The target is the bacterial flagellar protein FliS.

Target sequence: MKTSQAIMAFSQSEKVKTSLICASQSLELLAGMPFTEKEGAQKVIRMNIEMMRQEIQLARNLTGDELWDEIEKNISRAVVMIDSGVAPEAVVHLTQALSQVTSIGHRSMTVLKEEGLL

Starting nanobody binder, numbered sequentially along the chain: QVQLVESGGGVVQPGRSLRLSCAASGFTFNIHQLGWYRQAPGKQRELVASILIRLRYINYADSVKGRFTISRDNSKNTMYLQMNSLKPEDTAVYYCATLELFLVTLDDIWHWGQGTQVTVSS

Co-folded model of the target and the binder:
């Protein structure tokens, strides 16, 4: 992995990690909401997930790492579960995406540490 | 400062059972998930079973549904994986893990044990 690719992978993995954390916690809140409040909260959560998908696409384009394609698949599965009203299943898929994203972050961080940049 | 120590691995014949334990210590206020993961040689680490604490939801990989059971004993800070009807494809190093969700941090959000080997062979 080149240094420039490691910088971009690190930056994008931290952005997407933060977004996945926010989405997961928001879905936990949604799951506990009264039915009459869920529709509005779900729309906000879906918007934030769509913004995250743009960062995933950017990361895929900038790094060429095919793991970003697997991450996107997990996001797509989560969206299906959100749209179906099954928040726990959505969180399962986001957690799998989070594991993959943190794997990229660890690999890129290792490269940057070896080069004295971290 | 979470420390996780797995135990209960070993060599068993197909069809037999094992029970893995994961003893937790340290301070863990923000645990989102408790789980078991496994990694076979040459493969990526994969989820086996997890407990989503606040959602009160248990998830299993399709390959282990009906055979494996995750549980915990809060009074002992211990998580278990009961593995029944073991198959050769279950051979792997098994790790217990916790996930703590921290916003805007470089800290590792995953805490892993050292792993315990499970080998299923004739």
């Amino acid at each position: 992995m080149k240094t420039s690719q490691a910088i971009m992978a690190f930056s994008q993995s931290e952005k997407v990690k933060t977004s996945l954390i926010c989405a997961s916690q928001s879905l936990e809140l949604l799951a506990g909401m009264p039915f009459t409040e869920k529709e509005g909260a779900q729309k906000v959560i879906r918007m934030n997930i769509e913004m995250m998908r743009q960062e995933i696409q950017l990361a895929r384009n900038l790094t060429g790492d095919e793991l970003w394609d697997e991450i996107e698949k997990n996001i797509s599965r989560a969206v299906v579960m959100i749209d179906s009203g099954v928040a726990p299943e959505a969180v399962v898929h986001l957690t799998q995406a989070l594991s993959q994203v943190t794997s990229i972050g660890h690999r890129s961080m290792t490269v940057l540490k070896e080069e004295g940049l971290l | 400062q979470v420390q996780l120590v797995e135990s209960g691995g070993g060599v068993v014949q197909p069809g037999r059972s094992l029970r893995l334990s994961c003893a937790a210590s340290g301070f863990t206020f923000n645990i989102h998930q408790l789980g078991w993961y496994r990694q076979a040689p040459g493969k990526q680490r994969e989820l086996v079973a997890s407990i989503l604490i606040r959602l009160r939801y248990i998830n299993y990989a399709d390959s282990v549904k009906g055979r494996f059971t995750i549980s915990r004993d809060n009074s002992k800070n211990t998580m278990y994986l009961q593995m029944n009807s073991l198959k050769p494809e279950d051979t792997a190093v098994y790790y217990c893990a916790t996930l703590e969700l921290f916003l805007v941090t470089l800290d590792d959000i995953w805490h892993w044990g050292q792993g315990t080997q499970v080998t299923v062979s004739s």

All structures and binding outcomes here are computed predictions, and none comes from an assay.

## Variant 1

The binder takes phenylalanine in place of His32 (CDR1) and tryptophan in place of Leu55 (CDR2). His32 hydrogen-bonds to target Glu28, and Leu55 rests against target Glu28, Pro88 and Val91. Computationally, this variant binds far less favorably than the start, which remains the working design. No reliable pose emerges, so crowding by the large tryptophan is only a possibility.

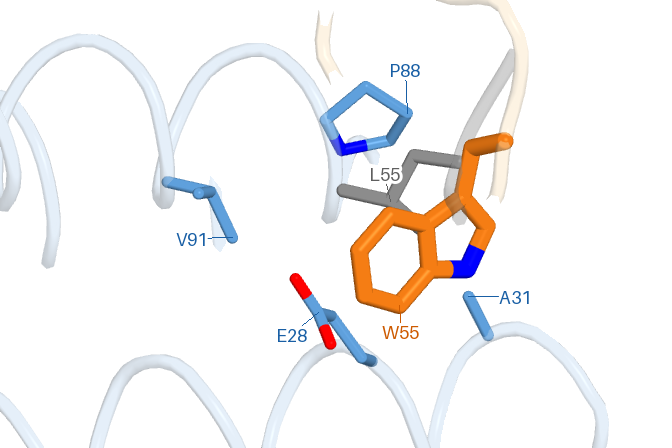
Tryptophan in place of Leu55, overlaid on the earlier pose near target Glu28, Pro88 and Val91, with the old side chain gray, the new one orange and target residues blue. These views use one predicted model apiece and draw its polar contacts as dashes; the description keeps to bonds found in a majority of the models.

## Variant 2

Serine goes in place of Gln33 (CDR1), which grazes target Thr95, and phenylalanine in place of Leu103 (CDR3), which contacts target Ile21. Introduce both and the result is a steep decline in predicted binding. The model cannot place this binder with confidence, leaving the cause open.

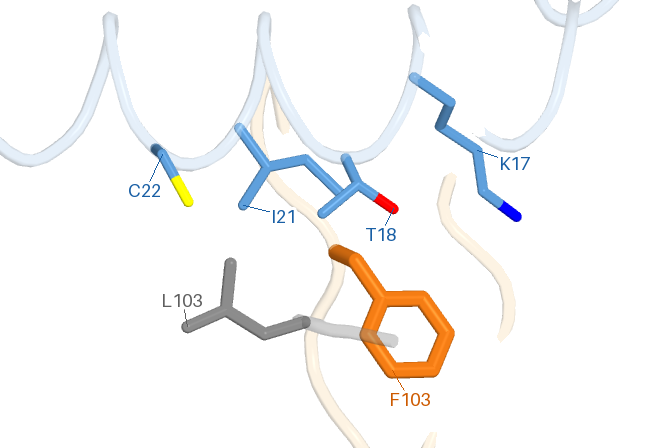
Phenylalanine in place of Leu103, overlaid on the earlier pose near target Thr18 and Ile21.

## Variant 3

CDR2 receives glutamate in place of Arg54 and valine in place of Leu55. Both old residues touch target Glu28, the arginine through a salt bridge. This is likely a much poorer binder than the working design. There is no dependable pose, but facing Glu28 with another negative charge plausibly turns attraction into repulsion.

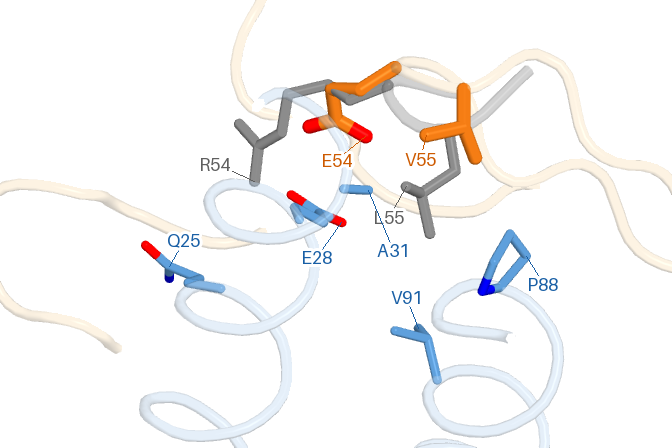
Glutamate in place of Arg54 and valine in place of Leu55, overlaid on the earlier pose near target Glu28 and Val91.

## Variant 4

CDR3 takes isoleucine in place of Leu101 and phenylalanine in place of Trp110. Leu101 touches target Ile21 and Gln25, while Trp110 lies along target Thr95, Ser99 and Thr102, hydrogen-bonding to the last. Against the working design, the pair likely wins on binding, and both are carried forward.

Ile101 keeps the same partners. Phe110 gives up the hydrogen bond but adds target Leu98, so the smaller ring may fit this helix better, although neither substitution is tested alone. Binder Gln33 and Leu52 also gain packing, while His32 loses its bond to target Glu28.

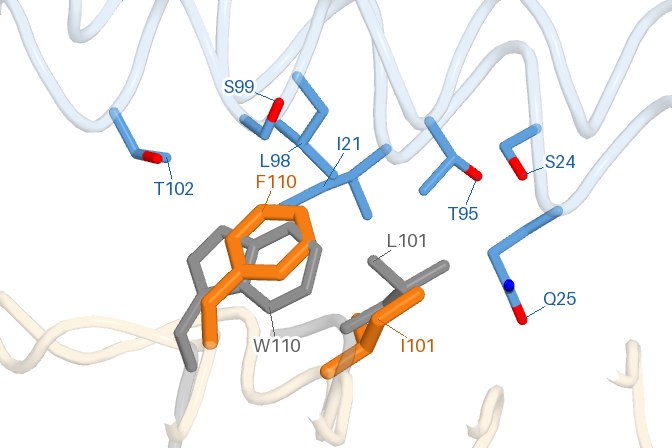
Isoleucine in place of Leu101 and phenylalanine in place of Trp110, with target Ile21, Gln25 and Leu98.

## Variant 5

Proline goes in place of Asp108 (CDR3), which brushes target Thr102, and tryptophan in place of Phe110, which covers target Thr95, Leu98, Ser99 and Thr102. Computed binding compares very unfavorably with the working design. No clear pose forms. Proline may constrain the loop, but the returning tryptophan could also contribute.

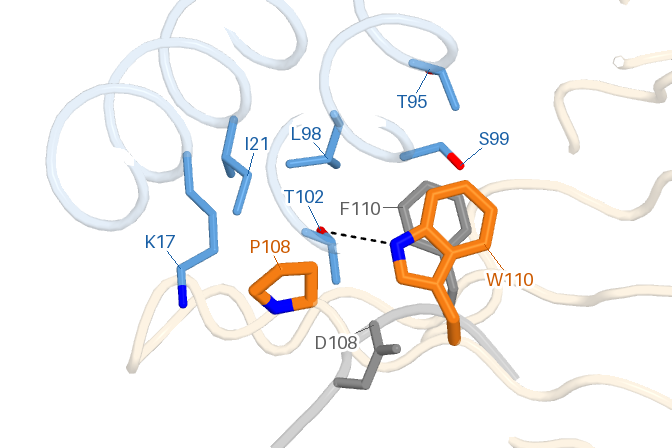
Proline in place of Asp108 and tryptophan in place of Phe110, with target Leu98 and Thr102.

## Variant 6

The binder takes alanine in place of His32, now only skimming target Gln25, and valine in place of Ile109 (CDR3), which contacts target Ile21 and Leu98. Make these substitutions and predicted binding drops sharply. The pose is uncertain, though shortening both side chains may leave too little surface to bury.

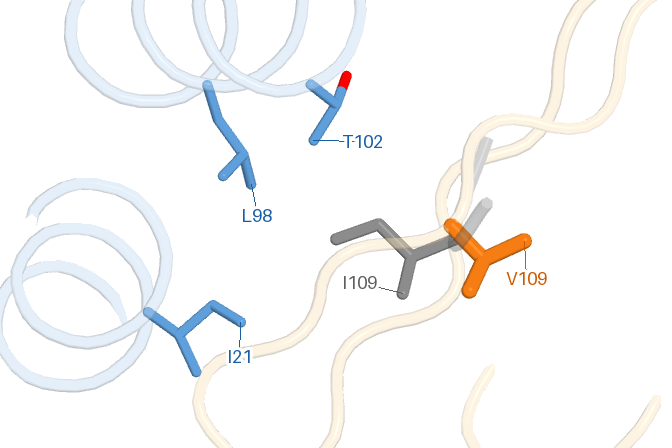
Valine in place of Ile109, overlaid on the earlier pose near target Ile21 and Leu98.

## Variant 7

Valine goes in place of Tyr57 (CDR2), and tyrosine in place of Ile109. Tyr57 lies against target Pro88 and hydrogen-bonds to Glu89; Ile109 touches target Ile21 and Leu98. The result is likely a far weaker binder than the working design. Tyr109 keeps those partners and adds target Lys17, but Val57 hardly reaches Pro88 and loses Glu89, which may be the main cost.

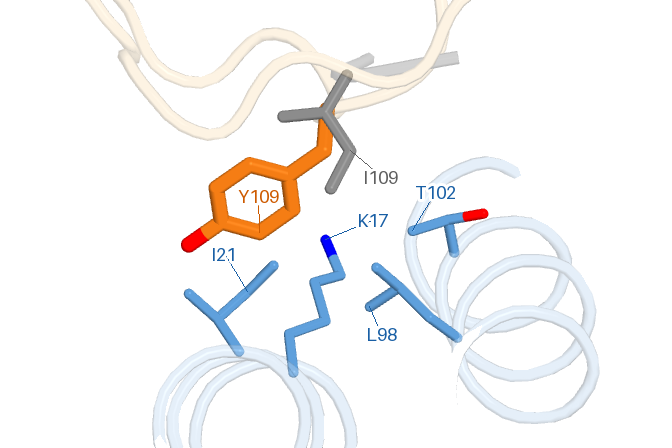
Tyrosine in place of Ile109, with target Lys17, Ile21 and Leu98.

## Variant 8

CDR3 receives serine in place of Thr105, which grazes target Lys17, and tryptophan in place of Phe110, which spans target Thr95 to Thr102. Against the working design, this likely loses by a wide margin. Ser105 stays peripheral, while Trp110 regains its hydrogen bond to Thr102 and loses target Leu98. That suggests the bond is worth less than a good nonpolar fit, though serine's share is unknown.

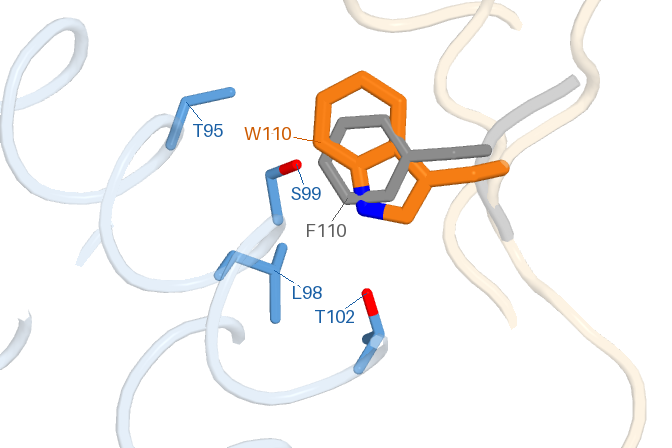
Tryptophan in place of Phe110, with target Leu98 and Thr102.

## Variant 9

The binder takes phenylalanine in place of Leu103, beside target Ile21, and methionine in place of Phe110, over target Leu98 and its helical neighbors. Computationally, it binds much less favorably than the working design. With no trustworthy pose, contacts offer no explanation, although Phe103 also features in variant 2.

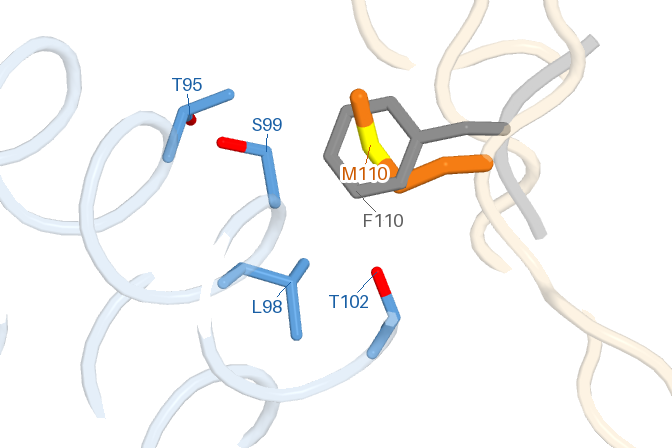
Methionine in place of Phe110, with target Thr95, Leu98 and Ser99.

## Variant 10

Aspartate goes in place of Thr105, at the edge of target Lys17, and tyrosine in place of Phe110, against target Leu98 and Ser99. Introduce the two and a large decline in predicted binding follows. No convincing pose results. The added charge or hydroxyl may be costly to bury.

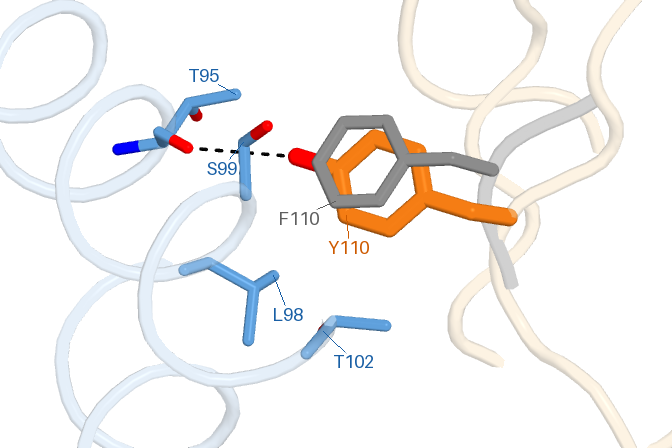
Tyrosine in place of Phe110, with target Leu98, Ser99 and Thr102.

## Variant 11

The substitutions are leucine in place of Gln33 and lysine in place of Tyr57. The old residues hydrogen-bond to target Thr95 and Glu89, respectively. This is likely a much poorer binder than the working design, and its placement is unresolved. Lysine could in principle pair with Glu89, but may be a poor substitute for the ring against target Pro88.

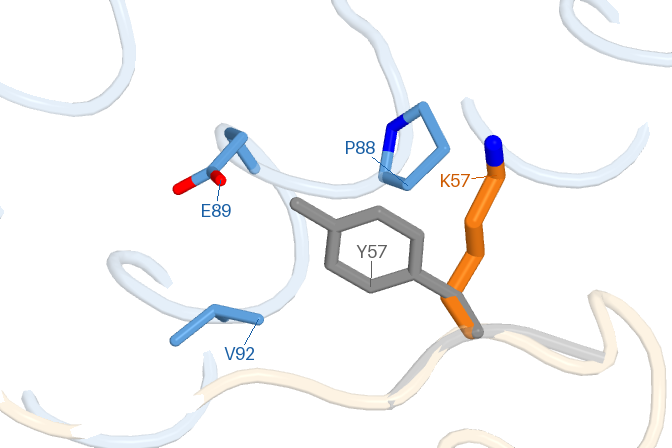
Lysine in place of Tyr57, overlaid on the earlier pose near target Pro88 and Glu89.

## Variant 12

CDR3 takes arginine in place of Leu103, which contacts target Ile21, and alanine in place of Asp108, which brushes target Thr102. Against the working design, the pair likely wins on binding, and both are kept.

Arg103 hydrogen-bonds to target Gln25, and Ala108 settles against target Leu98. Elsewhere, binder His32 bonds to target Thr95 as Gln33 stops doing so, and binder Ile101 and Leu106 reach target Leu98 and Thr18, respectively. A long hydrogen-bond donor near Gln25 and an uncharged residue near Leu98 may both help.

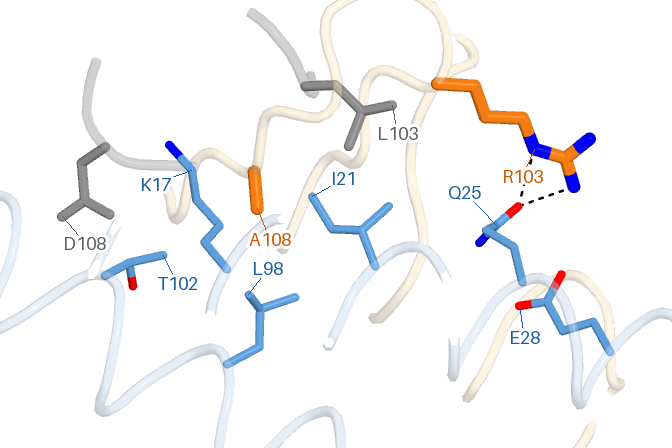
Arginine in place of Leu103 and alanine in place of Asp108 near target Gln25 and Leu98, with the old binder overlaid on the new pose.

## Variant 13

Glutamate goes in place of both Leu52 (CDR2), which touches target Val91 and Val92, and Asp107 (CDR3), which forms a salt bridge with target Lys17. Computed binding is far less favorable than for the working design. The pose shifts, and Glu52 leaves the valines for target Thr95, probably because charge suits them poorly. Glu107 keeps the bridge but approaches the like-charged target Glu14.

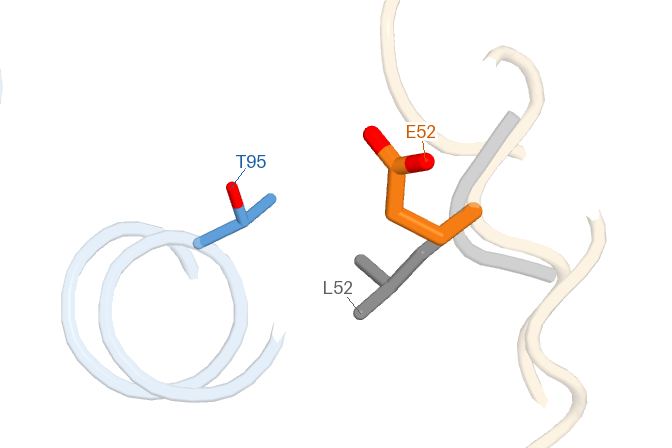
Glutamate in place of Leu52 near target Thr95, with the old binder overlaid on the new pose.

## Variant 14

The binder takes valine in place of Leu55, which contacts target Glu28, Pro88 and Val91, and tryptophan in place of Asp107, the partner of target Lys17. Make both substitutions and predicted binding falls steeply. The shorter Val55 misses Val91, and Trp107 trades the salt bridge for glancing contacts. Either loss could account for the fall.

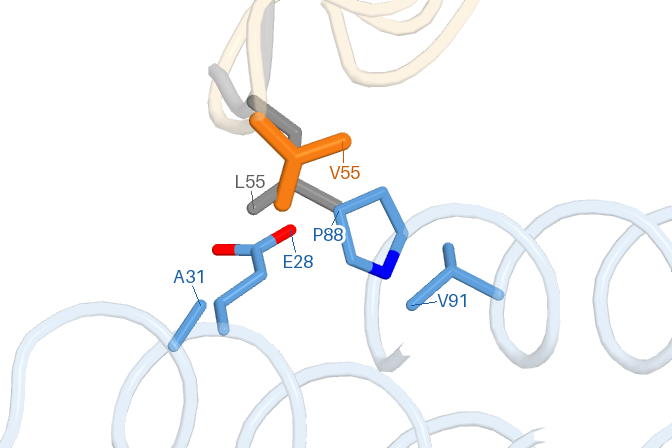
Valine in place of Leu55, with target Glu28, Pro88 and Val91.

## Variant 15

Phenylalanine goes in place of Leu52, on target Val91 and Val92, and tyrosine in place of Asp107, paired with target Lys17. This is likely a far poorer binder than the working design. Phe52 keeps both valines and adds target Thr95, but binder His32 and Gln33 lose interactions with that threonine, and Tyr107 forms no salt bridge. Crowding and lost charge pairing are both plausible causes.

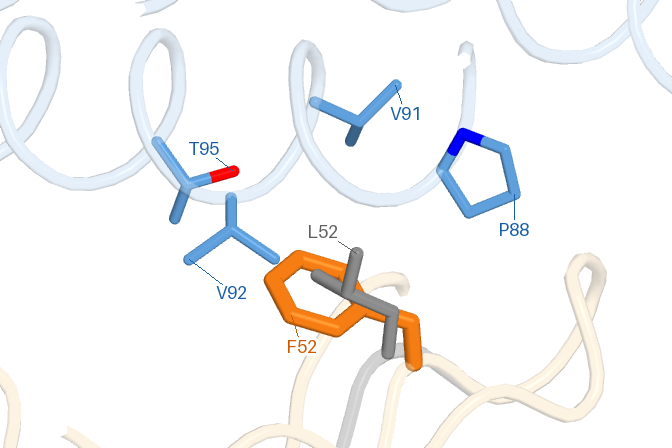
Phenylalanine in place of Leu52, with target Val91, Val92 and Thr95.

## Variant 16

The binder takes phenylalanine in place of Gln33, which touches target Thr95, and methionine in place of Phe110, which now rests on target Ser99. Against the working design, this likely wins on binding, and both substitutions are carried forward.

Each new residue keeps its predecessor's partner. Binder framework Tyr37 gains a hydrogen bond to target Gln96, and binder Leu99 regains target Leu98, suggesting better overall seating. Met110 also appears in the unfavorable variant 9, so its companions seem to matter.

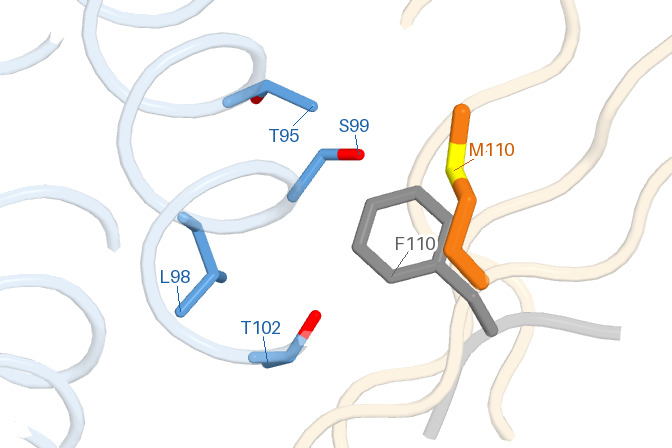
Methionine in place of Phe110, with target Leu98, Ser99 and Thr102.

## Variant 17

Tryptophan goes in place of Leu52, on target Val91 and Val92, and glutamine in place of Met110, on target Ser99. Computationally, the variant binds much less favorably than the working design. Gln110 hydrogen-bonds to Ser99, but Trp52 exchanges Val91 for target Thr95, and binder His32 and Tyr37 lose their hydrogen bonds. The bulky ring may disturb the fit.

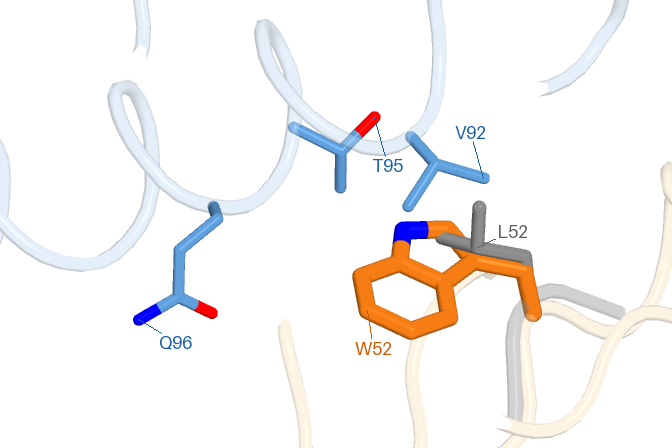
Tryptophan in place of Leu52 near target Val92 and Thr95, with the old binder overlaid on the new pose.

## Variant 18

The substitutions are glutamate in place of Phe33, against target Thr95, and serine in place of Asp107, bridged to target Lys17. Introduce them and modelled binding declines sharply. Glu33 hydrogen-bonds to target Ser99 in a shifted pose, which apparently cannot repay the lost salt bridge and the lost bonds from binder His32 and Tyr37.

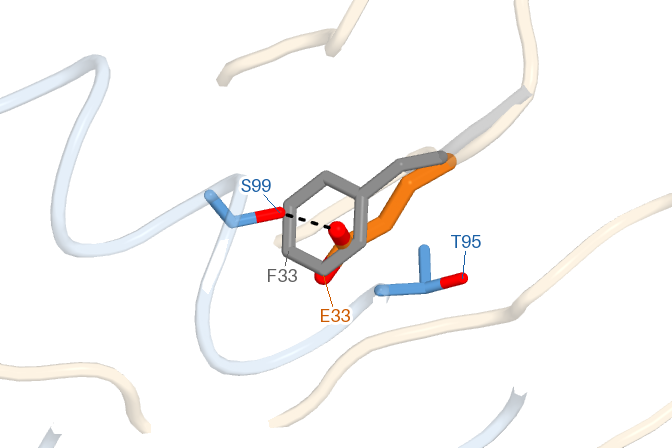
Glutamate in place of Phe33 near target Thr95 and Ser99, with the old binder overlaid on the new pose.

## Variant 19

CDR2 receives histidine in place of Ser50, which grazes target Val92, and phenylalanine in place of Leu55, which contacts target Glu28, Pro88 and Val91. Against the working design, the pair likely loses heavily. His50 reaches target Thr95 and Phe55 adds target Leu27, while binder Asp107 nears target Glu14. Beyond that possible repulsion, the contacts do not explain the loss.

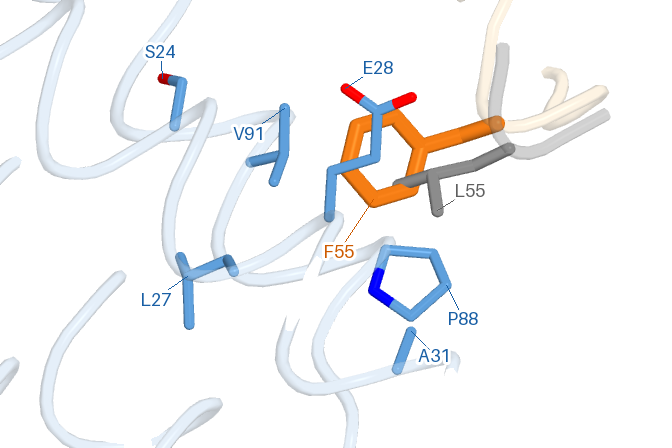
Phenylalanine in place of Leu55, with target Leu27, Glu28, Pro88 and Val91.

## The resulting design

Variant 16 is the best overall and is predicted to bind far better than the start. It carries the substituted residues Phe33, Ile101, Arg103, Ala108 and Met110, and its interface is modelled with confidence.

Final sequence: QVQLVESGGGVVQPGRSLRLSCAASGFTFNIHFLGWYRQAPGKQRELVASILIRLRYINYADSVKGRFTISRDNSKNTMYLQMNSLKPEDTAVYYCATLEIFRVTLDAIMHWGQGTQVTVSS

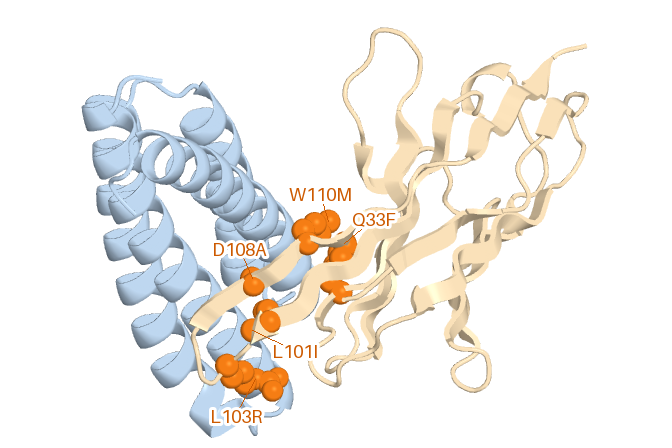
The whole final complex, with the target pale blue, the binder pale orange and side chains that differ from the start as orange spheres.

## What FliS wants from a binder

The predictions favor moderately sized nonpolar side chains against the target's helices: binder Leu52 and Leu55 on the patch formed by target Pro88, Val91 and Val92, and binder Leu99, Ile101 and the small Ala108 around target Leu98. Binder Phe33 and Met110 work as a pair against target Thr95 and Ser99.

Around this core, they favor matched polar partners. Binder Arg54 and Asp107 form salt bridges with target Glu28 and Lys17. Binder His32, Tyr37, Tyr57 and Arg103 hydrogen-bond to target Thr95, Gln96, Glu89 and Gln25, respectively.

The predictions argue against charge or aromatic bulk at binder position 52, resizing Leu55, reversing the charge of Arg54, and replacing Tyr57 or Asp107. A hydrogen bond from position 110 does not by itself signal a better design. Because every variant changes two residues, each of these single-position preferences remains an inference.